The target was an HTH AsnC-type domain-containing protein from an unclassified Spirochaetota bacterium: MKIDETDLKIIKIFCKNGRTNNNDIAAQLNISEGTVRNRVNKLLKSDLLIIKGYTNPNKIIDKQIIFLGIKIATSKELDKSAKEVSKLANVTSVSIITGRYDLIVELFIEPHNLINFLSNELTKVDSISSTESFVTLKSYNKWV

The starting design was a 70-residue minibinder: MSIYEKLQEEVKATMQELNKIYVEVYYKAKKDLENYRKYKPILENLDKAFGKHFELLMELKKKAREAAAQ

Co-folded model of the target and the binder:
Amino acid sequence: MKIDETDLKIIKIFCKNGRTNNNDIAAQLNISEGTVRNRVNKLLKSDLLIIKGYTNPNKIIDKQIIFLGIKIATSKELDKSAKEVSKLANVTSVSIITGRYDLIVELFIEPHNLINFLSNELTKVDSISSTESFVTLKSYNKWV
Amino acid sequence: MSIYEKLQEEVKATMQELNKIYVEVYYKAKKDLENYRKYKPILENLDKAFGKHFELLMELKKKAREAAAQ
């Protein structure tokens, strides 16, 4: 998808306030509300832009953010494995990364459920050779 | 059930028992900075232990598949 300067300005406005309505954007950019509506719909439909609510994980009782460092046995299965892990229950994100791990996985679960995830869910992905858990104690500027 | 599948279940049971310790220590470490410093090494060692048990589960799974294929 190709985006232009107007699309970039619309995106920046939404990144500051996701509740900004099309009329306000149109006024800020000095363009028609119809133009804004069409461009916003294009950005949302293409998945370039998503608008969602976030919660403060420090205030959610009984759940914690857990990161997993994962090594994949063969590099040829890296993208396939990342996709498989991304579909497992309670996984909020998967990233292919540089460094000592091949994937970094984010979970938002109750701490007592980590072992069930490791032993019953993560083991479904045959290419995984090892995992290391990083259970957060407190987060700053993190939203879920 | 093959021997490898039985061993997988025993490894999972061991992980669950260690997890009880982990959860208790985890909430102690969250209390304040002093408890964080005191308990963080214990949590780190338990995290490493879980990683090693996961590797054992994957090895046992592979061996179960190899045995079934023979």
């Amino acid at each position: 998808m190709k985006i232009d300067e107007t699309d970039l300005k619309i995106i920046k406005i939404f990144c500051k306030n996701g509740r900004t309505n099309n009329n306000d954007i149109a006024a800020q950019l000095n363009i028609s509300e119809g133009t804004v509506r069409n461009r916003v719909n294009k950005l949302l439909k293409s998945d370039l832009l998503i608008i969602k609510g976030y919660t403060n994980p420090n205030k959610i009782i009984d759940k914690q953010i857990i990161f997993l460092g994962i090594k994949i046995a063969t590099s040829k299965e890296l993208d396939k494995s990342a996709k498989e892990v991304s579909k497992l229950a309670n996984v909020t994100s998967v990233s292919i990364i540089t460094g000592r791990y091949d994937l970094i996985v984010e979970l938002f679960i109750e701490p007592h459920n980590l072992i069930n995830f490791l032993s019953n869910e993560l083991t479904k992905v045959d290419s995984i050779s090892s995992t290391e858990s990083f259970v957060t104690l407190k987060s700053y500027n993190k939203w879920v | 059930m093959s021997i490898y599948e039985k061993l997988q279940e025993e490894v999972k049971a061991t992980m669950q028992e260690l997890n009880k310790i982990y959860v208790e220590v985890y909430y102690k470490a969250k209390k304040d900075l002093e408890n964080y410093r005191k308990y963080k090494p214990i949590l780190e060692n338990l995290d490493k232990a879980f990683g090693k048990h996961f590797e054992l589960l994957m090895e046992l799974k592979k061996k179960a598949r190899e045995a079934a294929a023979q």

The binder laid two helices across a site made of a helical stretch of the target (Pro111 to Lys124), strands carrying Gln64 and Ser129 to Val135, and loops holding Asp126, Ile128 and Leu137. Residues numbered above 100 always belong to the target, and lower numbers to the binder unless marked otherwise. All structures and binding effects here were computed, and would need experiments to confirm them.

For the first mutant, M15D, V23I and F54H, the predicted outcome was a large loss of affinity. Met15 had rested on Ile115, Val23 on His112, and Phe54 among Leu122, Thr123, Ile128, Ser130 and Thr131. The mutant had no reliable binding pose, plausibly because polar groups replaced two greasy contacts, and the starting design stayed.

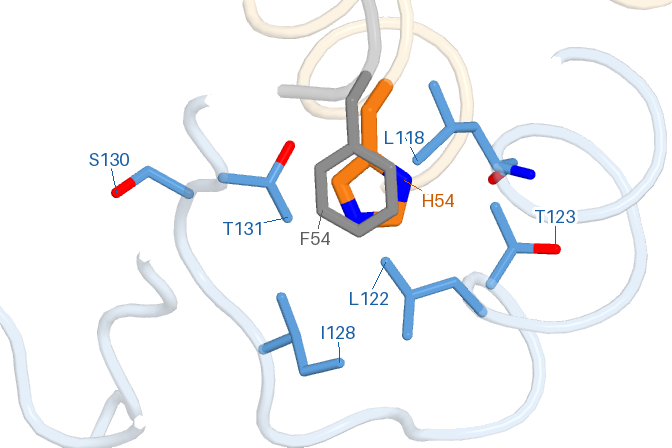
F54H near target Leu122, Ile128 and Thr131, with the old side chain in gray, the new one in orange and target residues in blue. Each close-up shows one of several predicted models, with close polar atoms joined by dashes; the text follows the consensus of the predictions, so the two can differ.

Y22S, Y36L and R65Y together likely disfavored complex formation. Leu36 still touched Leu137, but Ser22 gave up the tyrosine's contact with Val135, and Tyr65 lost the arginine's salt bridge to Asp126. Either loss could have been responsible.

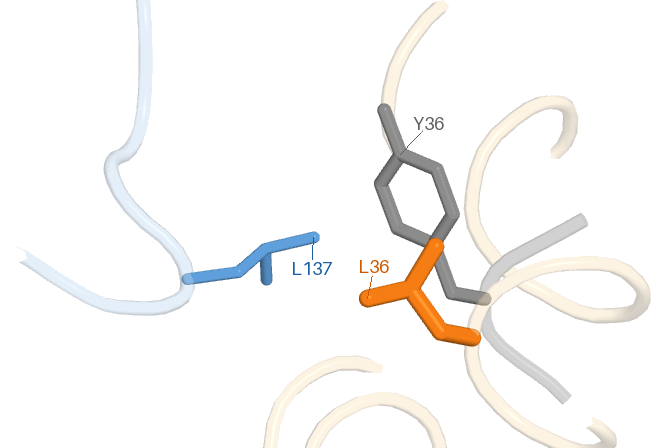
Y36L beside target Leu137.

With L18G, the binder was predicted to grip the target much more tightly. Neither leucine nor glycine at this first-helix position made steady contact. Elsewhere, Lys30 traded its packing on Leu137 for hydrogen bonds to that residue's backbone and to target Gln64, while Leu33 settled against Leu137. Removing the side chain may have let the helices reseat, though the contacts did not directly explain the gain. This became the best design so far.

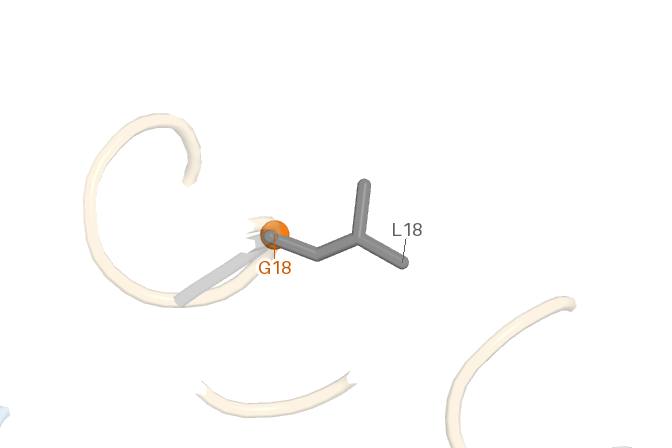
L18G, with no target residue close enough to draw.

Once Q16M, Y26L, M58H and K61N were introduced into that design, modelled binding became much looser. Met16 stayed on Ile115, but Leu26 lost the tyrosine's hydrogen bonds to target Gln64 and the Thr136 backbone, and its reach to Leu137. His58 exchanged packing on Thr123 for a hydrogen bond to the Ile128 backbone, and the shorter Asn61 only grazed Thr123, whose backbone the lysine had bonded.

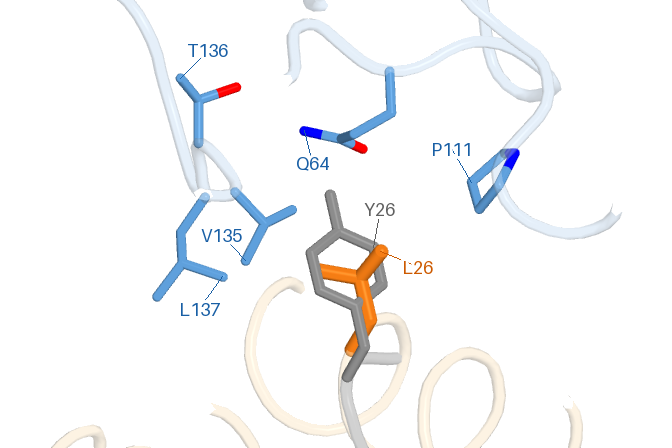
Y26L among target Gln64, Pro111, Val135, Thr136 and Leu137.

For Q16M, N19L, R37E and D47N, the prediction was a gain of affinity. Met16 remained against Ile115, and Leu19 replaced a hydrogen bond to the His112 backbone with packing on His112, keeping Ile115. Nonpolar side chains plausibly suited that exposed isoleucine. Asn47 hydrogen-bonded to the Ser133 backbone, as its amide can and a charged aspartate is less equipped to, while position 37 stayed off the target. All four mutations were carried forward, with no way to divide the credit.

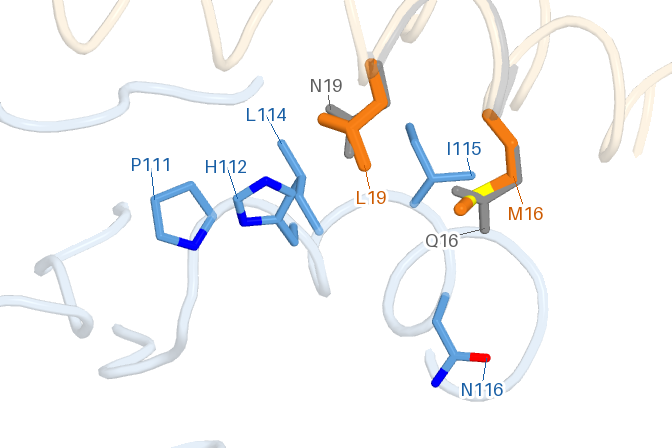
N19L and Q16M near target His112, Leu114 and Ile115.

Y36L alone likely left complex formation about the same. Leucine covered Leu137 as tyrosine had, suggesting that this contact needed no aromatic ring. Nearby, Tyr22 took over the hydrogen bond to target Gln64 from Tyr26. The mutation was not kept.

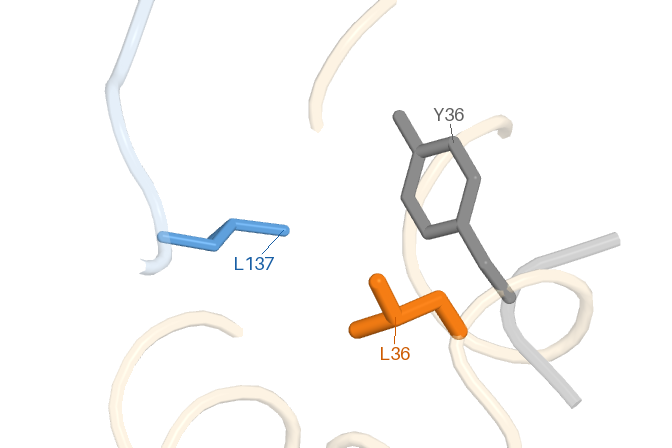
Y36L against target Leu137.

The mutant with L19I, Y36H and K61F was predicted to bind far more loosely. Ile19 and His36 kept their predecessors' partners. Phe61 lay against Thr123 but could supply neither the lysine's backbone hydrogen bond nor its salt bridge to Asp126, and Arg65 lost its own bridge too. Leaving that acidic residue unpaired was a plausible cause.

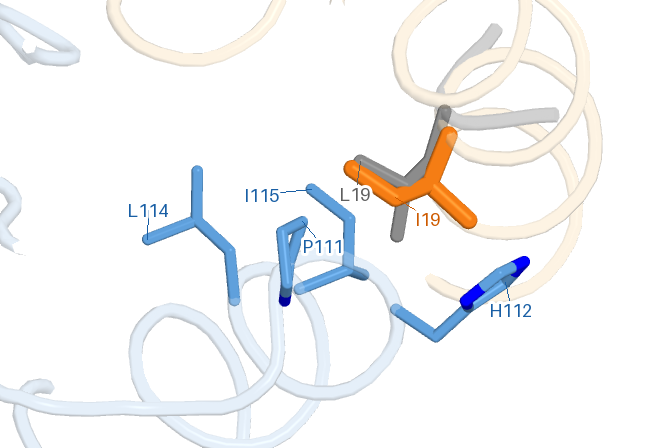
L19I near target Pro111, His112, Leu114 and Ile115.

With F54D in place, computed binding weakened sharply. In the second helix, Phe54 had nestled among Leu118, Leu122, Thr123, Ile128, Ser130 and Thr131, and with aspartate no dependable pose remained. A small, charged side chain presumably both underfilled this largely hydrophobic pocket and resisted burial.

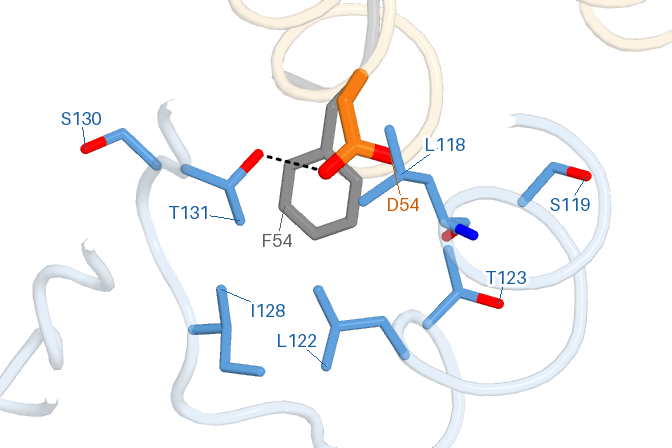
F54D amid target Leu118, Leu122, Thr123, Ile128 and Thr131.

For L19F, Y26H, F54A and L57T, the predicted result was a large drop in affinity. The original residues had covered Ile115, Val135, the pocket around Leu122, and Ser119, respectively, and the mutant could not be placed with confidence. Emptying the pocket with alanine may have been enough, but the other mutations could also have contributed.

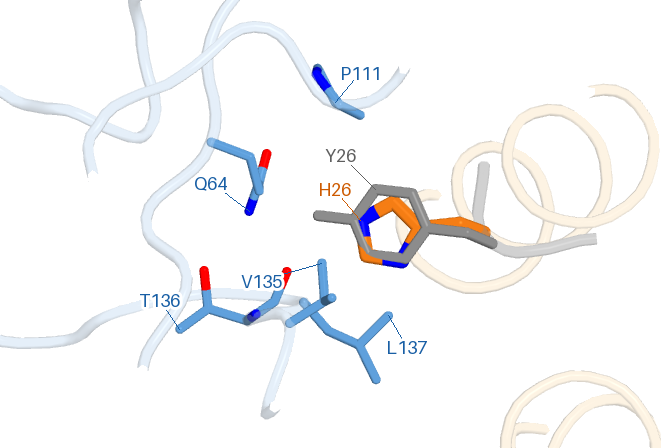
Y26H near target Gln64, Val135, Thr136 and Leu137.

Y22H likely worked against complex formation. Histidine still touched Val135, but Asn47 lost its hydrogen bond to Ser133, Phe54 its contact with Leu118, and Lys30 its packing on target Gln64. The smaller, more polar ring may have supported the surrounding interface less well.

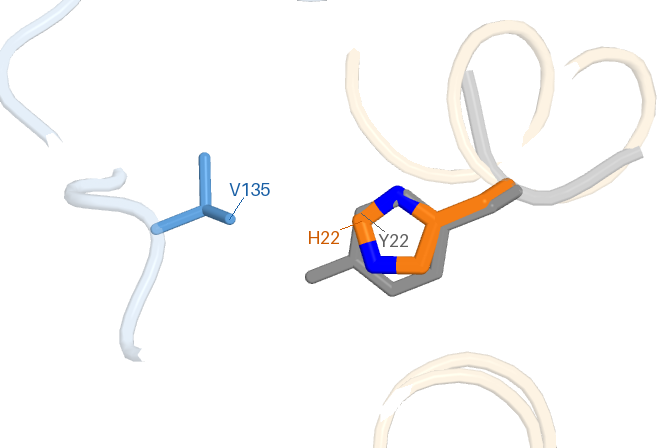
Y22H next to target Val135.

Carrying M16Q, Y27F, N47L and K61F, the binder was expected to hold the target more loosely. Gln16 stayed on Ile115, and Phe27 leaned on Pro111, which the tyrosine had only brushed. Leu47 moved to Val135, abandoning the hydrogen bond to Ser133, and Phe61 again forfeited the polar links to Thr123 and Asp126. The added packing apparently did not make up for these losses.

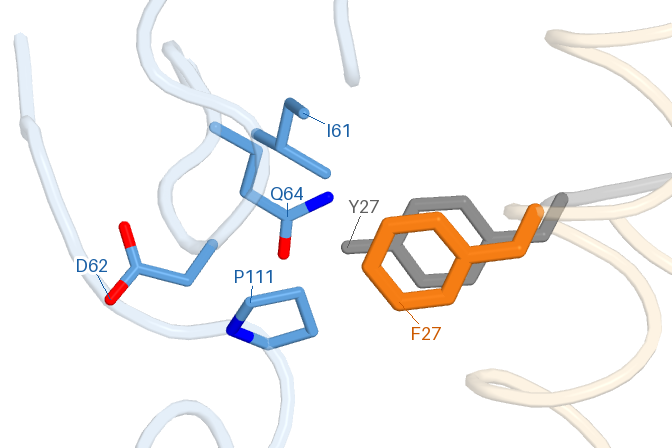
Y27F near target Ile61, Asp62, Gln64 and Pro111.

Once L7Q, Y36A and R65K were made, modelled binding tightened. Position 7 was away from the interface, Ala36 let go of Leu137, and Lys65 preserved the salt bridge to Asp126. Met15 gained contact with Ser119, and Tyr22 took the bond to target Gln64 from Tyr26. Those shifts had also accompanied the neutral Y36L, so they did not readily explain the improvement. This mutant became the best design so far.

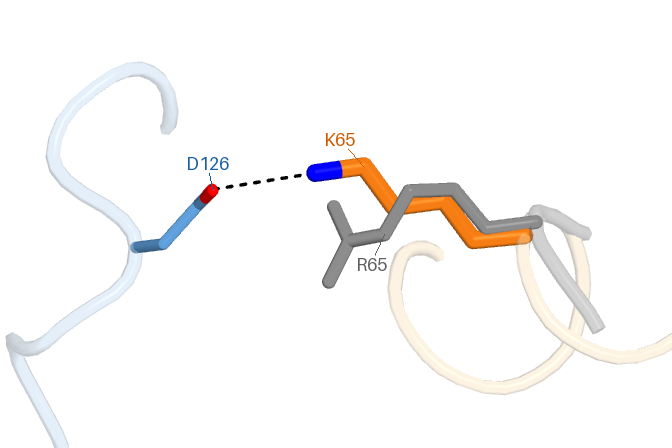
R65K beside target Asp126.

For L19K, Y26I, F50I and F54Y, a loss of affinity was predicted. Lys19 kept the leucine's partners, and Tyr54 stayed in the pocket, adding a hydrogen bond to the Leu122 backbone. However, Ile26 no longer reached Leu137 or target Gln64, Ile50 lost Leu114, and Tyr22 came away from Val135. Shrinking two aromatic residues may have outweighed the new bond.

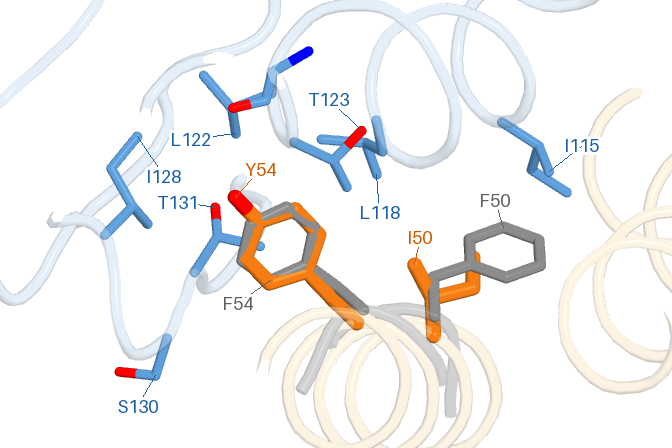
F54Y and F50I near target Ile115, Leu118, Leu122 and Ile128.

Y26I, K40E and N47R likely made the complex less favorable. Arg47 extended from Ser133 to form a salt bridge with Glu132, while Glu40 lost the lysine's faint contact with Leu137. Ile26 gave up Pro111 and target Gln64, again suggesting that a branched side chain could not span the tyrosine's patch.

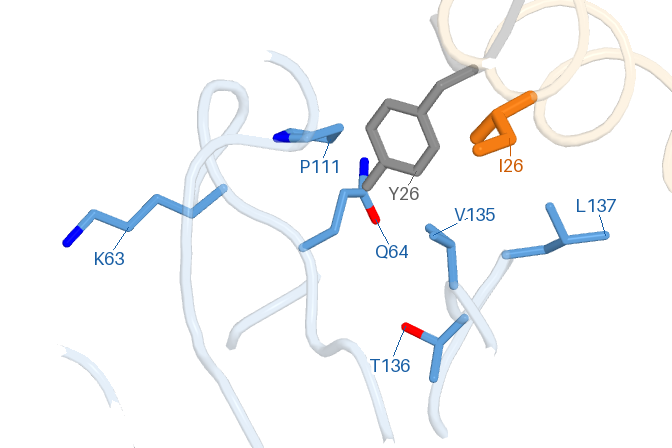
Y26I near target Gln64, Pro111, Val135 and Leu137.

With A36P, F50I, E55Y and L57F, predicted binding was looser. Ile50 left both Leu114 and Ile115, Tyr55 shifted from Ser130 to Ser129, and Phe57 kept Thr123 but lost Ser119. Pro36 made no steady contact, though proline could have disturbed the second helix.

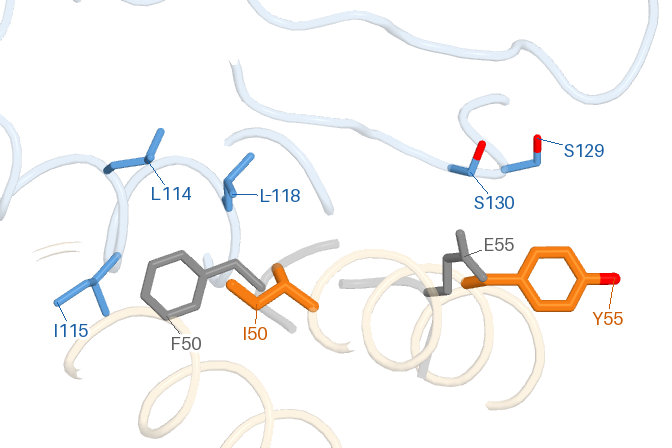
F50I and E55Y near target Leu114, Ile115, Ser129 and Ser130.

After Y22A, K40F and K61R, the binder was again predicted to bind more weakly. Phe40 gained packing on Leu137, and Arg61 preserved the lysine's links to Thr123 and Asp126. Ala22 lost the tyrosine's contacts with target Gln64, Leu114 and Val135, making it the likeliest cause.

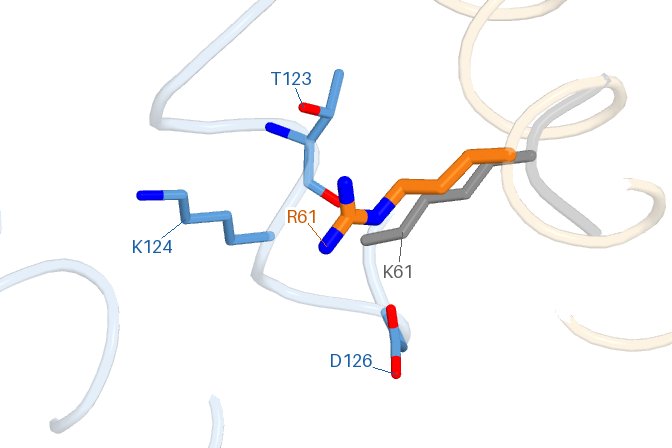
K61R beside target Thr123, Lys124 and Asp126.

The best design overall combined L7Q, Q16M, L18G, N19L, Y36A, R37E, D47N and R65K. It had a confidently modelled interface and was predicted to bind far better than the start: MSIYEKQQEEVKATMMEGLKIYVEVYYKAKKDLENAEKYKPILENLNKAFGKHFELLMELKKKAKEAAAQ

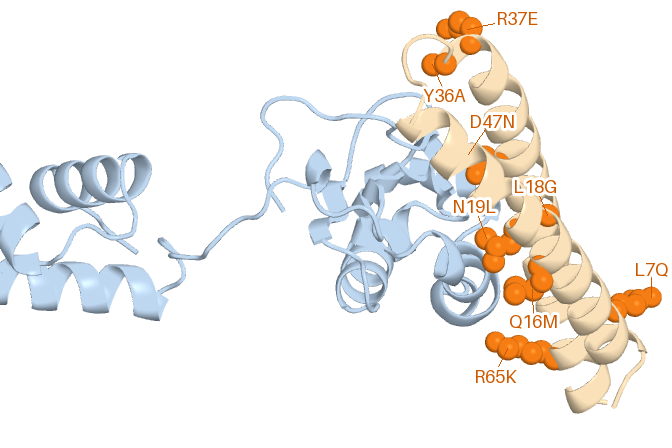
The whole final complex, with the target in pale blue, the binder in pale orange and side chains that differ from the start as orange spheres.

For this target, the predictions favored Phe54 in the pocket around Leu122 and Ile128, and Tyr22 across Val135 and target Gln64. Single mutations supported both. Combined mutations also pointed to large aromatics at Tyr26 and Phe50, nonpolar residues at 15, 16 and 19 around Ile115, asparagine at 47 facing Ser133, and positive charges at 61 and 65 for Asp126. Glycine at 18 helped, apparently indirectly, while position 36 needed no ring. The changes to avoid were small or charged side chains at 54, shrinking the interface aromatics at 22, 26 and 50, and trading the salt bridges to Asp126 for hydrophobic bulk.